# Mutations in a minibinder against an RNA-binding protein

The target is an RNA-binding protein, possibly a single domain of it.

Target sequence: MPFRMEDMKEMWPKGSRITIVKHNHNILFGKIICYSGDKLVFKDDEGDEYFIYPHSIKYVISEGVIHIAIQRD

Starting binder sequence: DTIWVSLAPNGKGSKGSSGRFRLTIRAPGEPPQVFDFDAKNPKDVKSVAKSIAKLAIKRKSKTLLRSFYDFLKDVLSGKVTKPFKAAFKKV

Predicted starting complex, target first:
Amino acid sequence: MPFRMEDMKEMWPKGSRITIVKHNHNILFGKIICYSGDKLVFKDDEGDEYFIYPHSIKYVISEGVIHIAIQRD
Amino acid sequence: DTIWVSLAPNGKGSKGSSGRFRLTIRAPGEPPQVFDFDAKNPKDVKSVAKSIAKLAIKRKSKTLLRSFYDFLKDVLSGKVTKPFKAAFKKV
């Protein structure tokens, strides 16, 4: 289920260190630089920057806890 | 009104190597629901799945049931534990 920008901004403010697991099984380790429009800007531990849509995110791992979001409908 | 689901290690291994987990479900306006289980024990997995199914039926939510089913499949196949362990190595 897709993460929402509003939920992510509240849970993981800019500067937060998280691990992003995408639906395509890519794993990104790094920090949120900022939230821009409908994407977040993420800098991985190797210094590469990414624009990431919340809907591409399967899980977020933060401080040893795996998170998923489910929208009520 | 997002339902948050979190999974944390809940056993001897600090990195989730034991296969014991705590699943927490946080829905707005309700107390958190906590399920402790051993992912290596089929009876525990079945018990958690039954509890989640009851919750999904109570909420009349096919989306909730599908999401938990997909998540449980990832847990049983090891897809959750692999990125979880990788994240610990970065800390």

All structures and binding outcomes described here come from computation, and none has been measured.

## 1. K90->H

The mutation K90->H, in the binder's third helix, leaves predicted affinity about the same. The lysine packs against target F29 and forms a salt bridge with target D45, whereas the histidine keeps only the packing. The salt bridge therefore appears dispensable here, and the starting design remains the baseline.

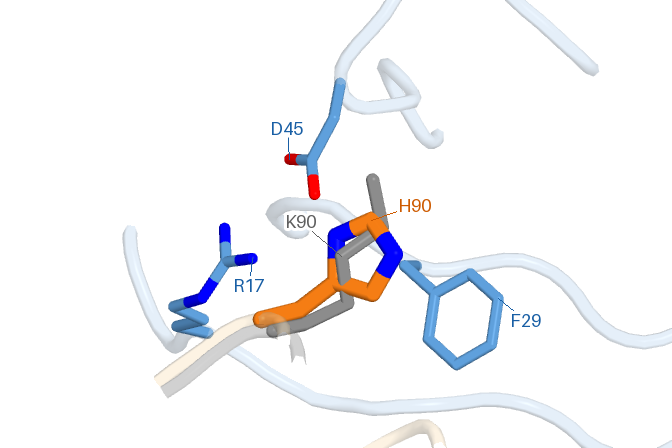
Binder mutation K90->H near target R17, F29 and D45, with the old side chain in gray, the new one in orange and target residues in blue. The close-ups each come from a single predicted structure, whose polar contacts are dashed; the discussion ignores those that don't recur across predictions.

## 2. S6->T + L7->P

This pair, in the binder's first strand, is predicted to impair binding severely and is discarded. In the baseline, binder S6 only grazes target V65, I66 and H67, while binder L7 makes a backbone hydrogen bond with target I66. The variant has no reliable bound structure. Proline lacks a backbone NH and fits poorly in a strand, so disrupted strand pairing is a likely cause, although neither mutation is tested alone.

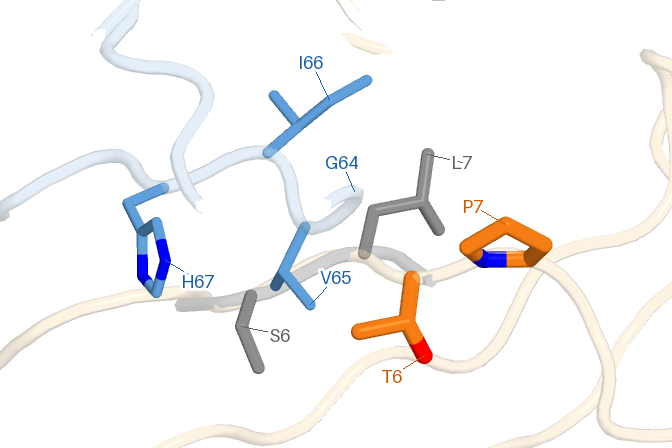
S6->T + L7->P, laid onto the baseline pose beside target G64, V65, I66 and H67.

## 3. A86->L

Predicted binding is essentially unchanged by A86->L in the binder's third helix. Both alanine and leucine pack against target F29. The larger side chain finds no new partner, suggesting that alanine already supplies the useful contact, and the baseline stays as it is.

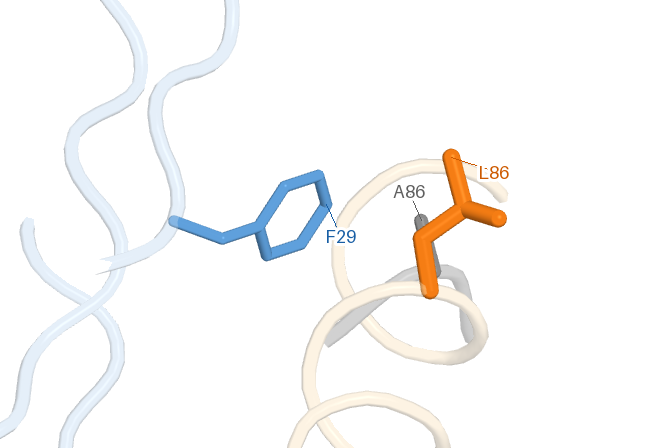
A86->L beside target F29.

## 4. W4->V + A8->V

The calculation strongly disfavors these first-strand mutations, and they are dropped. Binder W4 lies against target F3, D7, M11, W12, H67 and A69, whereas binder A8 merely brushes target G64 and V65. The variant cannot be placed on the target with confidence. Valine is too small to cover the surface that the tryptophan ring does, which makes W4->V the more plausible cause, though A8->V may contribute.

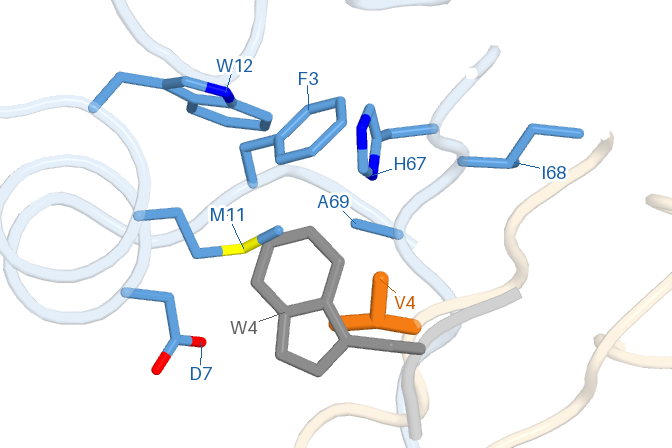
W4->V among target F3, D7, M11, W12, H67, I68 and A69.

## 5. R59->L

R59->L, in the binder's first helix, is predicted to improve binding and becomes the baseline. The original arginine places a positive charge close to target R72, which is also positive. Leucine is neutral and makes only marginal contact with that residue, so the gain probably reflects relief of repulsion. Elsewhere, binder F71 gains packing on target I66 and binder V91 on target E63, while binder P83 loses its packing on target V21.

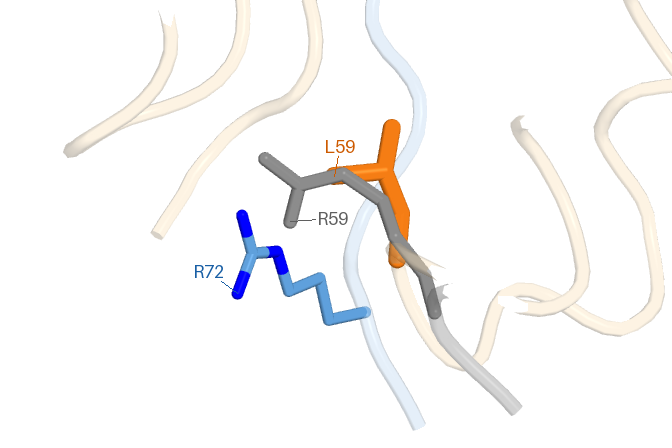
R59->L beside target R72.

## 6. V80->A

Shortening the binder's third-helix valine with V80->A has no clear effect on predicted affinity. The valine only skims target V21, and the alanine has no consistent partner. Binder I3 also stops packing on target I70. Position 80 seems to contribute little in this pose, and the mutation is not kept.

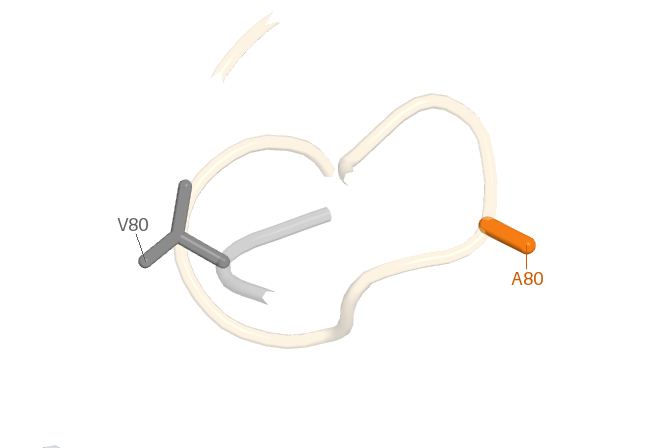
V80->A, with the old binder laid onto the new pose and no target residue close enough to be drawn.

## 7. V91->N

The calculation rates V91->N, at the binder's C-terminus, about level with the baseline. Valine packs on target E63, while the polar asparagine makes only glancing contact with target R17. Binder V5 gains packing on target I70, and binder P83 regains target V21. Either these shifts offset the loss or the terminal contact matters little, and valine is retained.

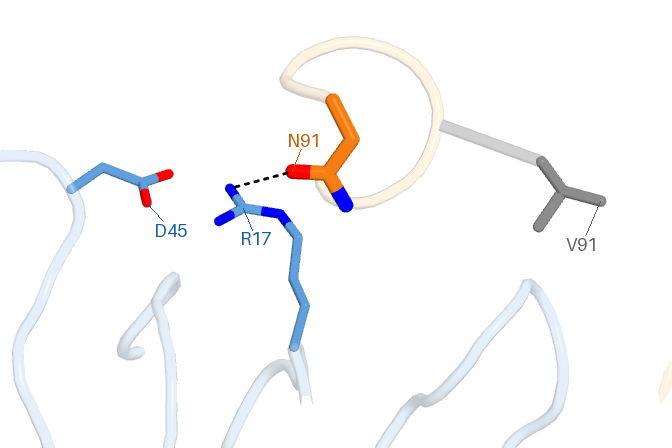
V91->N near target R17 and D45, with the old binder laid onto the new pose.

## 8. P9->L + V91->Q

Together these mutations neither boost nor diminish predicted binding, and neither is carried forward. Binder P9, in the first strand, grazes target G64, and binder V91 packs on target E63; their replacements have no lasting target contact. A salt bridge appears between binder D1 and target R72, and binder P83 again reaches target V21. The result is consistent with both mutated positions being peripheral.

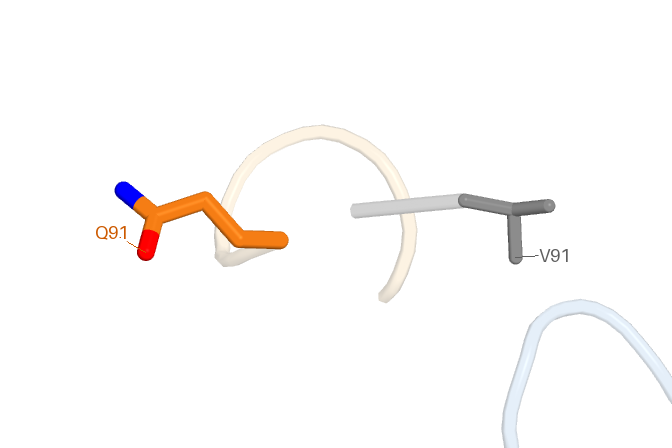
V91->Q, with the old binder laid onto the new pose and no target residue near enough to be shown.

## 9. F84->L + K90->H

Predicted affinity is higher with these third-helix mutations, and both enter the baseline. Binder F84 packs on target I66, and the more flexible leucine reaches target G64 as well. Binder K90 now sits near the like charge of target R17, whereas the largely uncharged histidine packs against that arginine and hydrogen-bonds to it. New packing also joins binder L7, L64 and P83 to target I68, I70 and V21, respectively.

Better nonpolar fit and reduced repulsion are both plausible explanations. K90->H alone makes no difference in variant 1, but the lysine has different contacts there, so the credit cannot be assigned to either mutation.

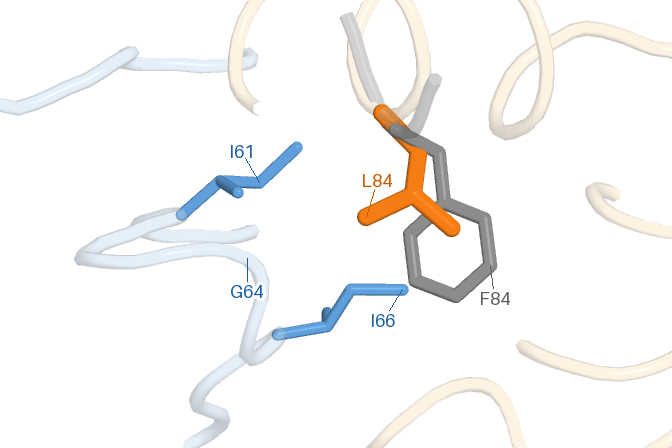
F84->L beside target I61, G64 and I66.

## 10. P28->A + V91->L

This pair of binder loop mutations leaves predicted binding where it is, and the baseline stands. Proline and alanine at binder position 28 both make minimal contact with target R72. Binder V91 now only brushes target R17, while leucine packs on target E63; meanwhile binder L64 loses its packing on target I70. Neither polar nor larger nonpolar replacements at the terminus have produced a predicted gain.

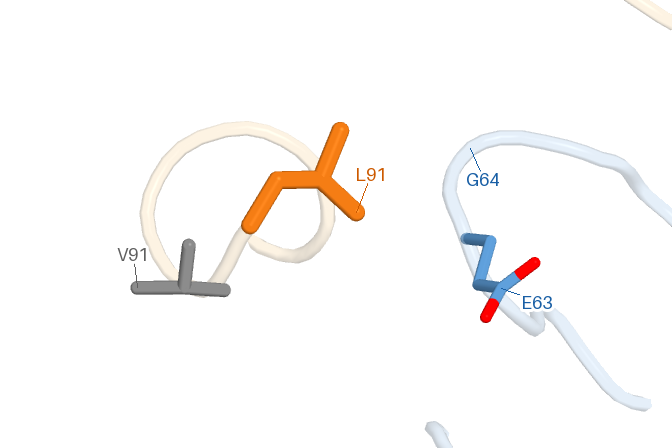
V91->L near target E63 and G64.

## 11. K62->R

The calculation shows no preference for K62->R in the binder's second helix, so lysine stays. Lysine packs on target D73, the last residue of the target chain, and arginine scarcely reaches it. The swap preserves the positive charge, and the lost packing appears to be of little consequence.

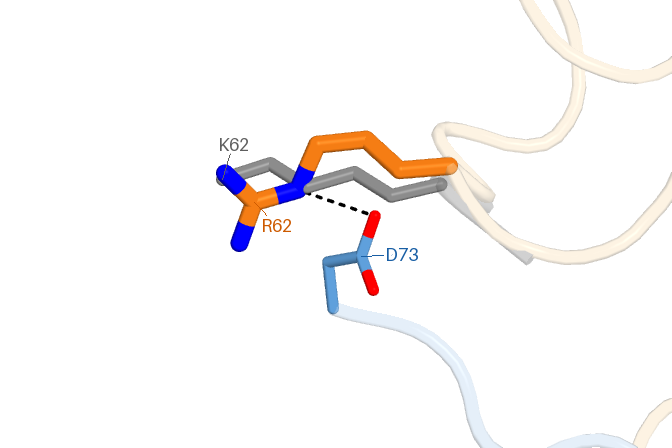
K62->R beside target D73.

## 12. D70->E

Predicted affinity is similar after D70->E, also in the binder's second helix. The aspartate grazes target Y59, and the longer glutamate grazes target K58 too, but forms no salt bridge with it. Binder H90 loses its packing on target R17. The extra reach appears to yield no useful interaction, and the mutation is not adopted.

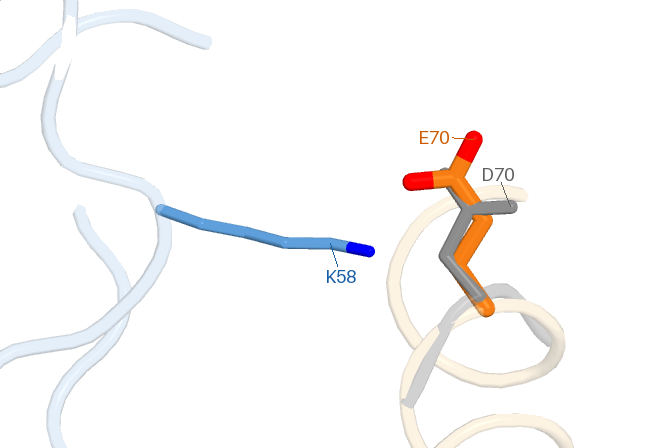
D70->E near target K58.

## 13. T2->L + K62->H

This variant is predicted to diminish binding and is set aside. Binder T2, in the first strand, hydrogen-bonds to target D7 and Q71 and packs on them and on target A69. Leucine, which has no hydroxyl, keeps only the packing on D7 and Q71. At binder position 62, histidine keeps the lysine's packing on target D73 and adds hydrogen bonds to it.

Binder L59 and K60 also gain backbone hydrogen bonds to target R72 and D73, respectively, while binder L64 loses its packing on target I70. The threonine's polar contacts may be worth more than the new bonds at the target's terminus, but the mutations are not tested separately.

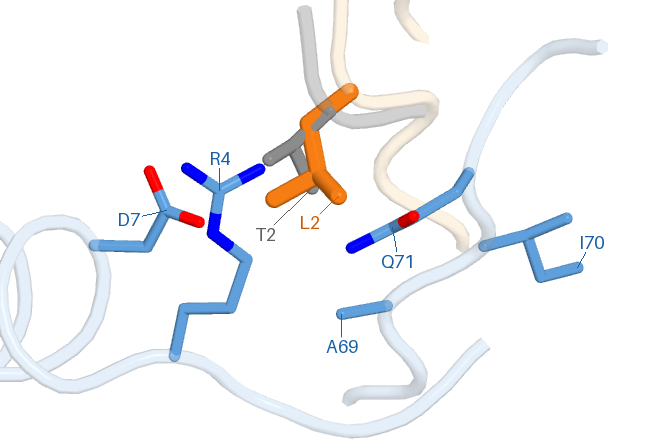
T2->L among target R4, D7, A69, I70 and Q71.

## 14. F71->Y + V80->I

Predicted affinity is much lower for this pair, which is not retained. Binder F71, in the second helix, packs on target Y59 and I66, while the tyrosine packs on target Y59 and I68. Binder V80 only brushes target Y59 and I66, and isoleucine packs against both. Binder S6 gains a hydrogen bond to target H67, but binder L7, L64 and K79 lose packing on target I68, I70 and H25, respectively.

The tyrosine hydroxyl may be costly to bury on this mostly nonpolar surface, or the two enlarged side chains may crowd each other.

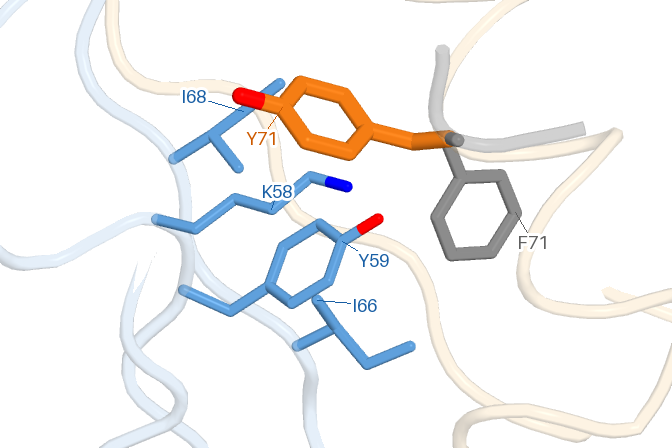
F71->Y among target K58, Y59, I66 and I68.

## 15. L64->F + P83->L

The calculation favors this variant, making it the new baseline. In the binder's second helix, F64 packs on target I70 as the leucine did. In the third helix, L83 keeps the proline's contacts with target V21 and I27 and exchanges target I61 for Y59. Binder V5 and F71 gain packing on target I68, and binder S6 hydrogen-bonds to target H67. Binder I3, L7 and D74 lose packing on target I70, I68 and Y59, respectively.

The larger nonpolar side chains may cover the target's strands more fully, and replacing proline may steady the helix. The share of each mutation is unresolved.

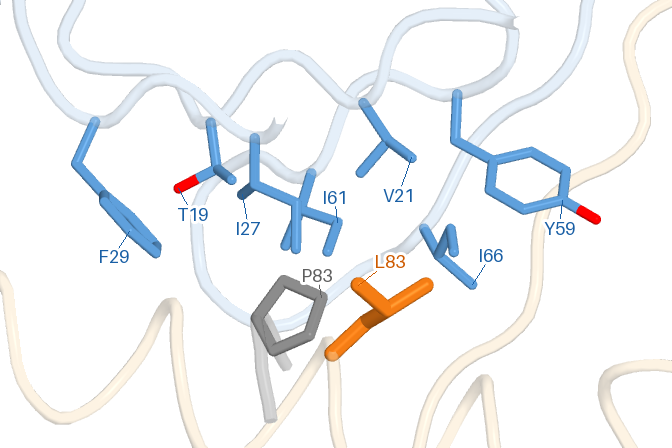
P83->L among target T19, V21, I27, F29, Y59, I61 and I66.

## 16. V5->I + A86->V

These mutations make little difference to predicted binding and are left out. In the binder's first strand, isoleucine preserves the backbone hydrogen bonding of V5 with target I68, while its side chain packs on target I70 instead of I68. Binder T63 also gains packing on target I70. Valine at binder position 86 rests on target F29, as alanine and leucine do, so both sites appear to tolerate modest nonpolar growth.

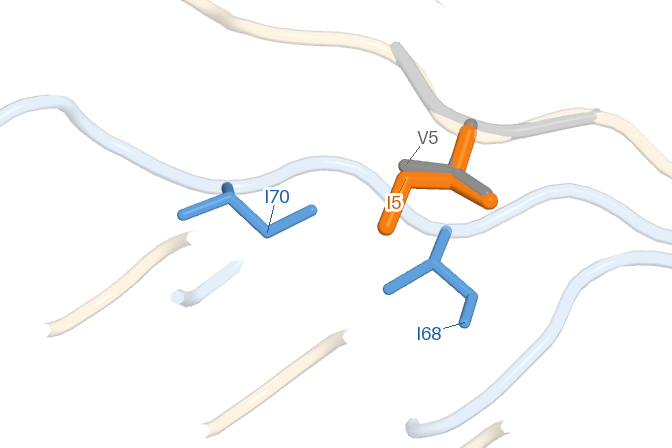
V5->I beside target I68 and I70.

## 17. L59->S + F71->Y

This combination is predicted to impair binding sharply, and the baseline is kept. Binder L59 has a backbone hydrogen bond to target R72, which the serine hardly contacts. Tyrosine at binder position 71 keeps the phenylalanine's packing on target Y59, I66 and I68. Binder S6 loses its hydrogen bond to target H67, and binder L7 its packing on target I66. Binder E30 gains a salt bridge with target R72, and binder D74 and L84 gain packing on target Y59 and G64, respectively.

These contacts do not readily explain so large a drop. Both variants containing F71->Y fare much worse, which points to the added hydroxyl, although each carries a second mutation.

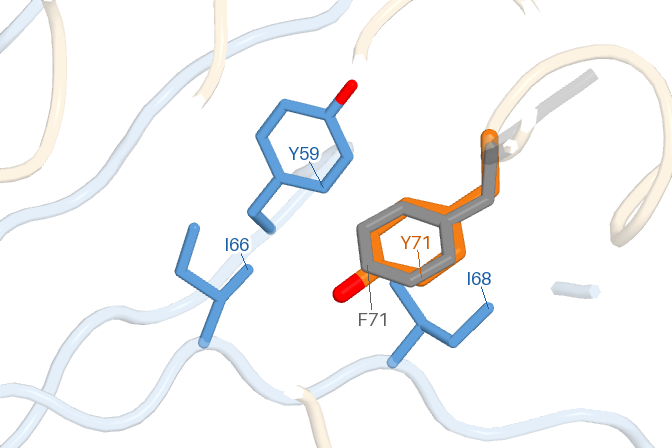
F71->Y beside target Y59, I66 and I68.

## Final design and target preferences

The best design overall is variant 15, which carries R59->L + L64->F + P83->L + F84->L + K90->H. Its predicted affinity is far higher than that of the starting design, and its interface is modelled with confidence.

Final binder sequence: DTIWVSLAPNGKGSKGSSGRFRLTIRAPGEPPQVFDFDAKNPKDVKSVAKSIAKLAIKLKSKTFLRSFYDFLKDVLSGKVTKLLKAAFKHV

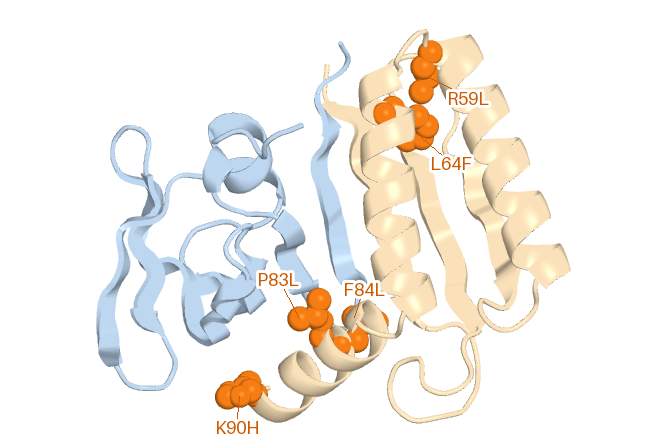
The final complex, with the target in pale blue, the binder in pale orange and the side chains that differ from the start as orange spheres.

The predictions favor a binder whose first strand pairs with the target, with the backbones of binder I3, V5 and L7 bonded to target I70, I68 and I66. On that strand they favor a large aromatic residue at position 4, covering target F3, M11 and W12, and a small hydrogen-bonding residue at position 2, facing target D7 and Q71.

On the helices, the favored side chains are mostly nonpolar. Binder F64 covers target I70, and binder F71 covers target Y59, I66 and I68. Binder L83, L84 and A87 extend this layer across target T19, V21, I27, Y59, I61 and I66, and alanine suffices at position 86 against target F29. At the edges, binder D74 pairs with target K58, and the best design has leucine at position 59 and histidine at position 90, facing target R72 and R17.

The calculations argue most directly against a positive charge beside target R72. On the evidence of paired mutations, they also discourage proline in the pairing strand, a small residue at binder position 4, a nonpolar one at position 2 and tyrosine at position 71. The changes tried at binder positions 70, 86 and 91 offer no predicted gain.